Q: The target is a bacterial zinc-binding protein, possibly one domain of it, and the site is a largely helical surface with adjoining loops. The binder is a nanobody, numbered sequentially rather than by an antibody scheme.

Target: MSEKKSCCCSAAPKLLFACSGGADVGALADQVARKLTADGVAKMFCLAGIGGRVSGILKTTEAASKIVAIDGCPLNCARKSLEEAGFTDFGHVQLADLGFKKGESPVTEERVMTAAMAVAPHFANLS

Starting binder: QVQLQESGGGLVQAGGSLRLSCTYSGQTLYNTAIGWFRQAPGKERETVATIIFYRSSTQYADAVKGRFTISRDNAKDTVYLEMNSLKPEDTAVYYCASMRVVDLKLVPENWGQGTQVTVSS

How do they meet?

A: All structures and binding outcomes here are computed, not measured. The binder's CDR1 loop lies against target Met117 and His122. In CDR2, Tyr54 nestles among mostly nonpolar target residues and hydrogen-bonds to target Asp39, while Arg55 forms a salt bridge with it. CDR3 covers target Leu98, Thr114 and Ala118 and pairs with Leu98's backbone.

Q: Each step edits the current lead, initially this binder. Classify threonine 32 to proline, serine 57 to lysine and leucine 106 to valine: affinity-enhancing, affinity-reducing or neutral?

A: Strongly affinity-reducing, by prediction, with no dependable placement on the target. Thr32 and Leu106 both lean on target Met117, while Ser57 only grazes Met113. Proline may distort CDR1 and valine may fall short, but the effects are inseparable.

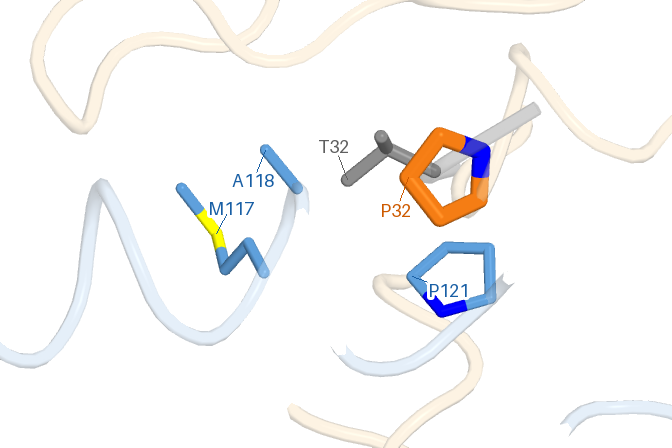
Threonine 32 to proline on the earlier pose, near Met117, Ala118 and Pro121, with the old side chain gray, the new orange and target residues blue. Here and below, any dashes link polar atoms that lie close in one sampled model; only those that persist from model to model count as bonds in the text.

Q: With asparagine 31 to serine and valine 102 to arginine, how would the binder fare?

A: Likely better, so this becomes the current lead. Before and after, position 31 merely brushes target Pro121 and position 102 brushes Leu98. Binder Tyr54 loses some packing against Asp39. These contacts don't explain the gain.

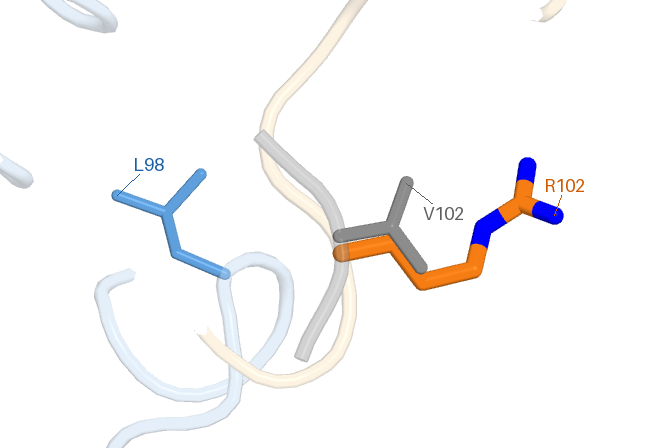
Valine 102 to arginine beside target Leu98.

Q: Do tyrosine 30 to aspartate and tyrosine 54 to phenylalanine strengthen binding?

A: No, predicted binding weakens greatly, and the pose becomes uncertain. Aspartate removes the ring resting on target His122. Phenylalanine keeps a ring at 54 but lacks the hydroxyl for bonding to Asp39. Either loss could matter.

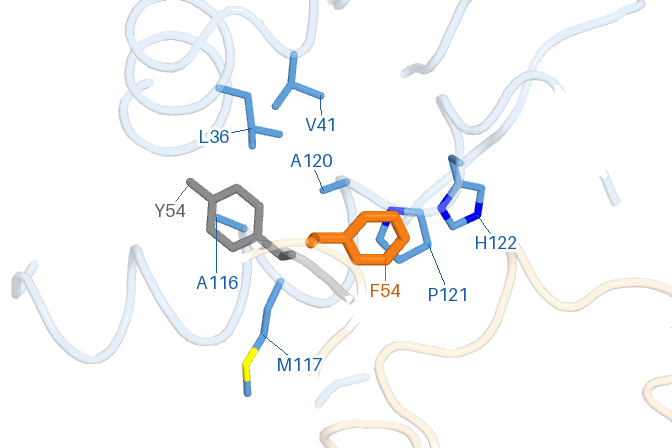
Tyrosine 54 to phenylalanine on the earlier pose, near target Leu36, Val41 and Met117.

Q: How would you classify tyrosine 30 to phenylalanine, arginine 100 to threonine and leucine 106 to methionine?

A: As sharply affinity-reducing in the model, with no reliable pose. In the current lead, Tyr30 meets target His122, Arg100 skims Asp97, and Leu106 has no consistent partner. Such modest contacts leave the size of the drop unexplained.

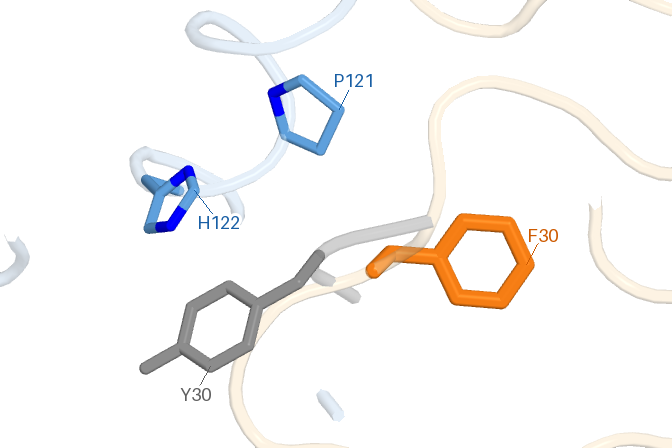
Tyrosine 30 to phenylalanine on the earlier pose, near target Pro121 and His122.

Q: How would a binder carrying leucine 29 to glutamate and leucine 104 to isoleucine compare?

A: Likely worse than the current lead. Position 29 gives up nonpolar contact with target Leu126 and only grazes Pro121. Ile104 keeps the backbone bond to Leu98 and the contacts with Gly99 and Phe100. Binder Thr32 gains a hydrogen bond to Met117's backbone, without rescuing the variant.

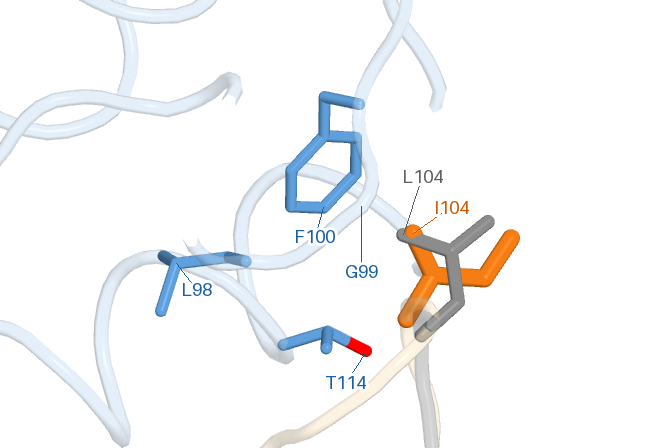
Leucine 104 to isoleucine beside target Leu98, Gly99 and Phe100.

Q: Does arginine 55 to lysine, with leucine 104 to isoleucine, bring stronger binding?

A: No, modelled binding weakens. Lysine, like arginine, forms a salt bridge with target Asp39 while sitting near the like-charged Lys35, and Ile104 keeps leucine's partners. The contacts offer no clear cause.

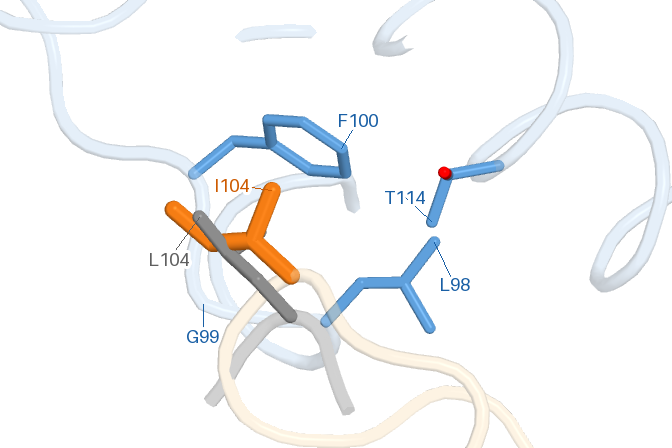
Leucine 104 to isoleucine near target Leu98, Phe100 and Thr114.

Q: Which class fits leucine 29 to glutamate, threonine 32 to alanine and leucine 104 to isoleucine?

A: Strongly affinity-enhancing, as predicted, and all three edits carry forward. Glu29 lies against target His122 instead of Leu126, Ala32 still meets Met117, and Ile104 keeps its contacts. Binder Leu106 regains Met117. The other two edits fared worse without alanine, so it makes the difference in this combination, perhaps because a smaller side chain lets the loops settle around Met117.

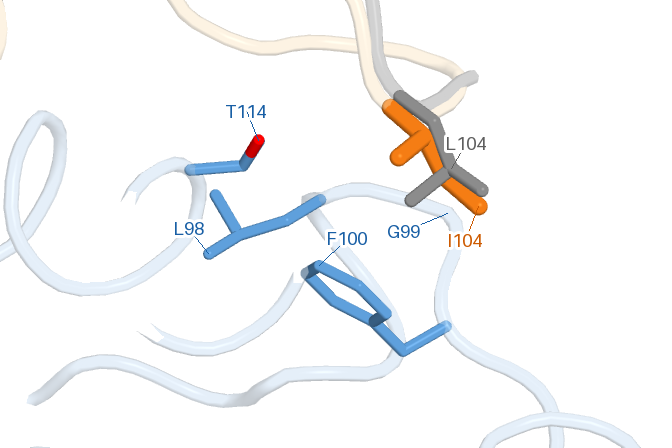
Leucine 104 to isoleucine with target Leu98, Gly99, Phe100 and Thr114.

Q: Where would serine 31 to leucine and isoleucine 104 to leucine leave the binder?

A: Likely on par with the current lead, which stays. Position 31 still just brushes target Pro121, and 104 keeps its backbone bond, which either side chain allows. Binder Val101 trades Thr114 for Met117, and Tyr30 slips off His122.

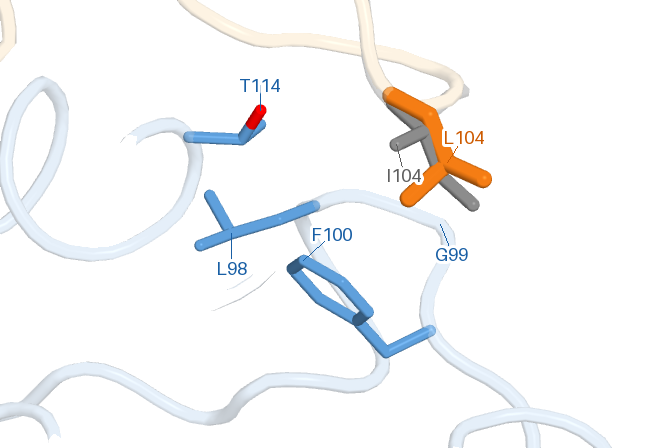
Isoleucine 104 to leucine beside target Leu98, Gly99 and Phe100.

Q: Is binding stronger with valine 101 to aspartate and aspartate 103 to isoleucine?

A: No, it is predicted to be far weaker, with no trustworthy pose. Val101 sits among target Leu98, Thr114 and Ala118, where burying a charge is probably costly. Asp103 bonds to Leu98 through its backbone, which branched isoleucine might reshape.

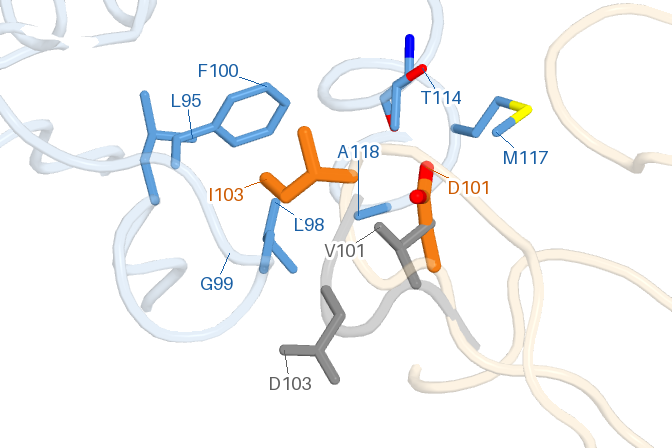
Valine 101 to aspartate and aspartate 103 to isoleucine on the earlier pose, near target Leu98, Thr114 and Ala118.

Q: Classify glutamate 29 to tyrosine, valine 101 to phenylalanine and aspartate 103 to leucine.

A: Heavily affinity-reducing in the prediction, which cannot place the binder with confidence. Phenylalanine is nonpolar but may be too bulky for valine's niche. The edits beside target His122 and at the backbone pairing with Leu98 could also contribute.

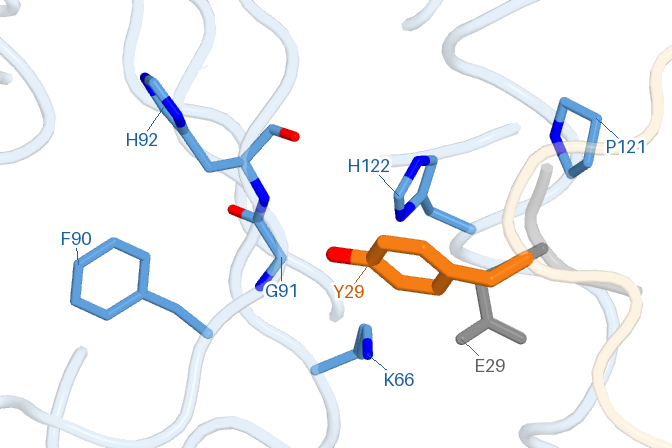
Glutamate 29 to tyrosine on the earlier pose, near target His92, Pro121 and His122.

Q: Were the binder to carry tyrosine 30 to serine, alanine 32 to threonine and valine 101 to lysine, how would it fare?

A: Likely far worse, and its placement is doubtful. The edits remove the ring at target His122, restore bulk beside Met117 and put a long, charged chain where valine meets Leu98 and Ala118. Each is a plausible cost.

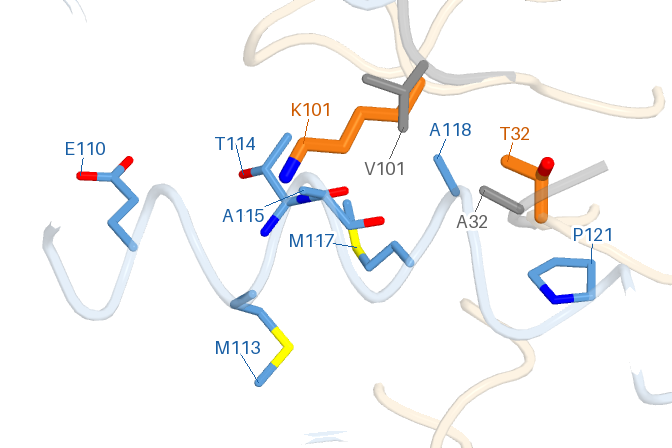
Valine 101 to lysine and alanine 32 to threonine on the earlier pose, near target Thr114, Met117 and Ala118.

Q: Do tyrosine 54 to arginine and arginine 102 to lysine tighten binding?

A: No, computed binding falls steeply and no convincing pose emerges. Arg102 hardly reaches target Leu98, so suspicion falls on position 54. Its ring lies among Leu36, Met113, Ala116, Met117 and Ala120, a greasy setting ill-suited to a charge.

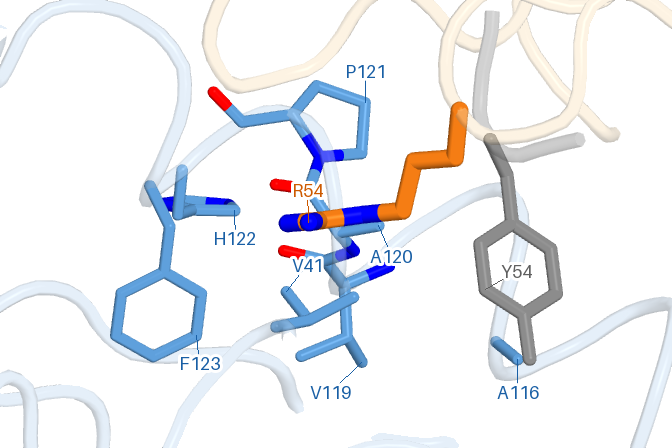
Tyrosine 54 to arginine on the earlier pose, near target Val41, Ala116 and Ala120.

Q: What is the class for arginine 55 to methionine with isoleucine 104 to leucine?

A: Predicted neutral, so the current lead stands. Here Arg55 sits near target Lys35 without bridging to Asp39, so methionine, which grazes Met113, may have little to lose. Leu104 keeps isoleucine's contacts. Binder Val101 shifts from Thr114 to Met117, which Leu106 leaves.

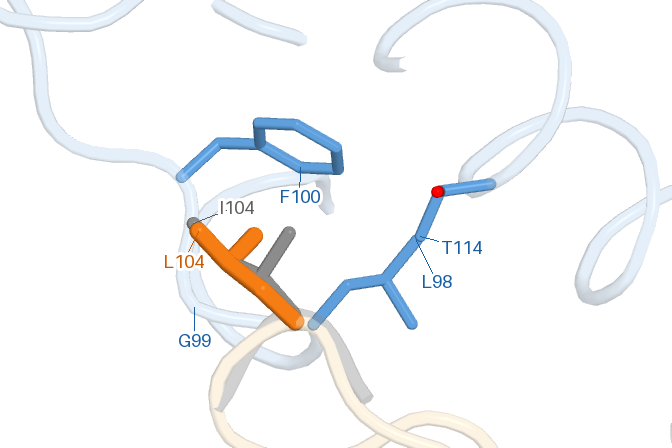
Isoleucine 104 to leucine near target Leu98, Phe100 and Thr114.

Q: How would threonine 28 to tyrosine and arginine 55 to valine compare with the current lead?

A: Likely worse. Tyr28 brushes target Pro121, as threonine does, and also Asn125. Val55 removes the like charge near Lys35 but makes only glancing contact with Asp39 and Met113. Neither gains a firm hold, though the cause of the decline is unclear.

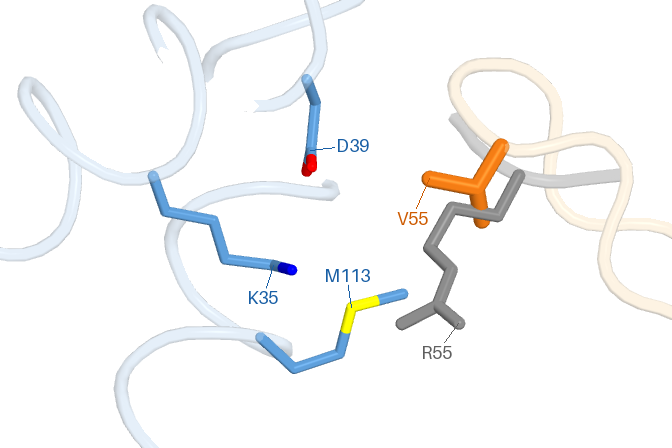
Arginine 55 to valine beside target Lys35, Asp39 and Met113.

Q: Do arginine 55 to lysine and valine 101 to alanine improve binding?

A: No, expected binding is much weaker. Lys55 gains a salt bridge with target Asp39, but Ala101 scarcely reaches Leu98, Thr114 and Ala118. Binder Ile104 also loses Gly99, and Leu106 loses Met117. An underfilled niche probably loosens CDR3.

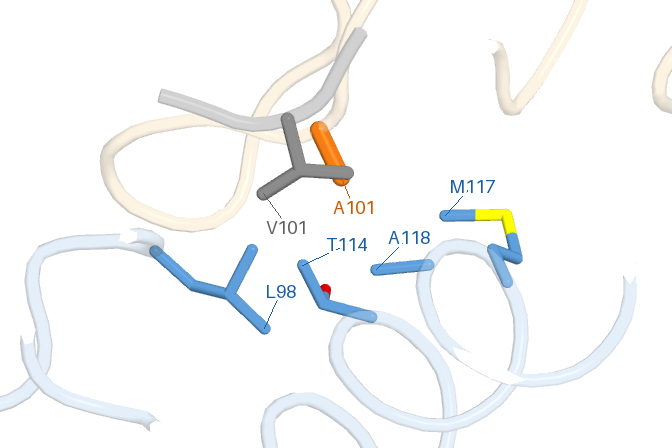
Valine 101 to alanine near target Leu98, Thr114 and Ala118.

Q: How do you classify glutamate 29 to aspartate, tyrosine 30 to arginine and tyrosine 54 to arginine?

A: Severely affinity-reducing by computation, with the pose unresolved. Both side chains lying against target His122 change, and a charge again replaces the ring beside Met117 and Ala120. Their shares of the loss are unknown.

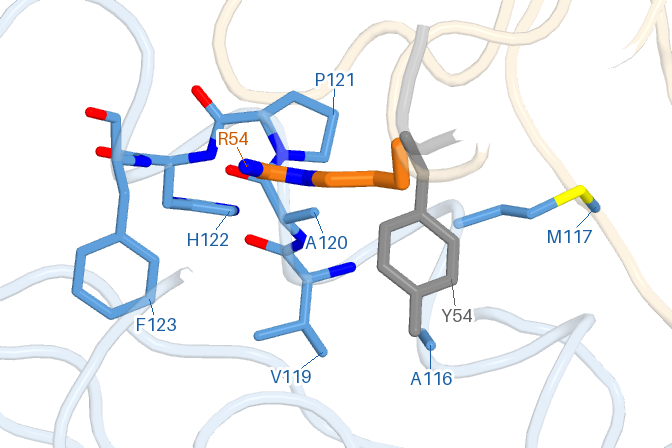
Tyrosine 54 to arginine on the earlier pose, near target Met117, Ala120 and His122.

Q: How would the binder do with tyrosine 30 to glutamine and tyrosine 54 to lysine?

A: Likely much worse, with no credible placement. Lysine could in principle pair with target Asp39, but neither flexible chain offers the flat surface that the tyrosines present to His122 and the patch around Met117.

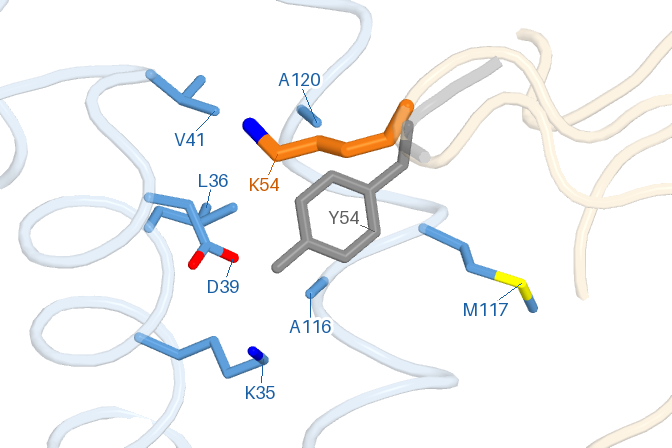
Tyrosine 54 to lysine on the earlier pose, near target Leu36, Asp39 and Met117.

Q: Do isoleucine 52 to threonine and arginine 55 to lysine give stronger binding?

A: Yes, stronger binding is predicted, making this the current lead. The smaller Thr52 keeps contact with target Met117, and Lys55 adds a salt bridge with Asp39 while remaining near Lys35. That bridge may help, but Lys55 also appears in two poorer variants, so credit belongs to the pair.

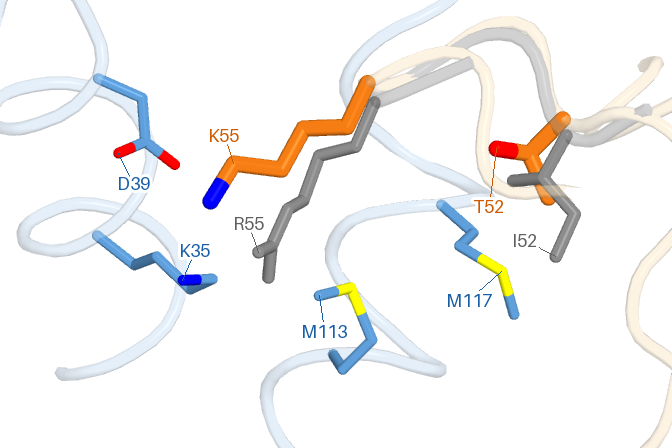
Arginine 55 to lysine and isoleucine 52 to threonine beside target Lys35, Asp39, Met113 and Met117.

Q: Which design is best overall?

A: That one, predicted to bind far better than the start, with a confidently modelled interface. It carries Glu29, Ser31, Ala32, Thr52, Lys55, Arg102 and Ile104.

Final binder: QVQLQESGGGLVQAGGSLRLSCTYSGQTEYSAAIGWFRQAPGKERETVATITFYKSSTQYADAVKGRFTISRDNAKDTVYLEMNSLKPEDTAVYYCASMRVRDIKLVPENWGQGTQVTVSS

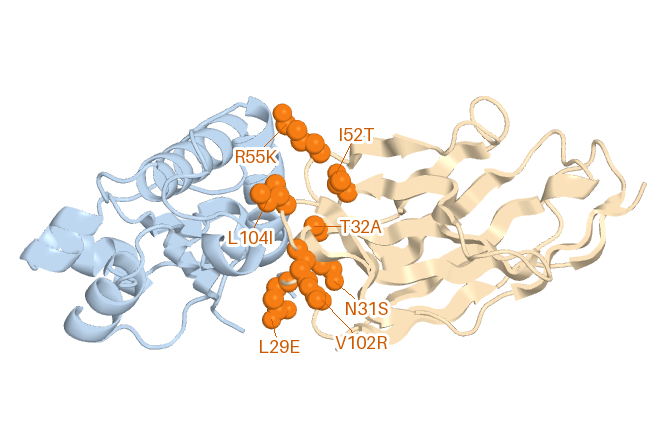
The final complex, target pale blue and binder pale orange, with side chains that differ from the start as orange spheres.

Q: What does this target want from a binder?

A: The predictions favor tyrosine at binder position 54, covering the nonpolar patch around target Met117 and hydrogen-bonding to Asp39. They favor a compact hydrophobe, valine, at 101 against target Leu98, Thr114 and Ala118. Binder positions 103 and 104 should keep their backbone bonds to Leu98, with isoleucine or leucine at 104 against Phe100.

Target Met117 is best served by alanine at 32, accompanied by Thr52 and Leu106. Binder Glu29 and Tyr30 lie against target His122, and Lys55 pairs with Asp39, although methionine is tolerated at 55 in an earlier design.

The predictions argue against replacing Tyr30 or Tyr54, and against charge, bulk or a shorter side chain at 101. Those edits always come with others, so the warnings rest on recurring patterns rather than isolated tests.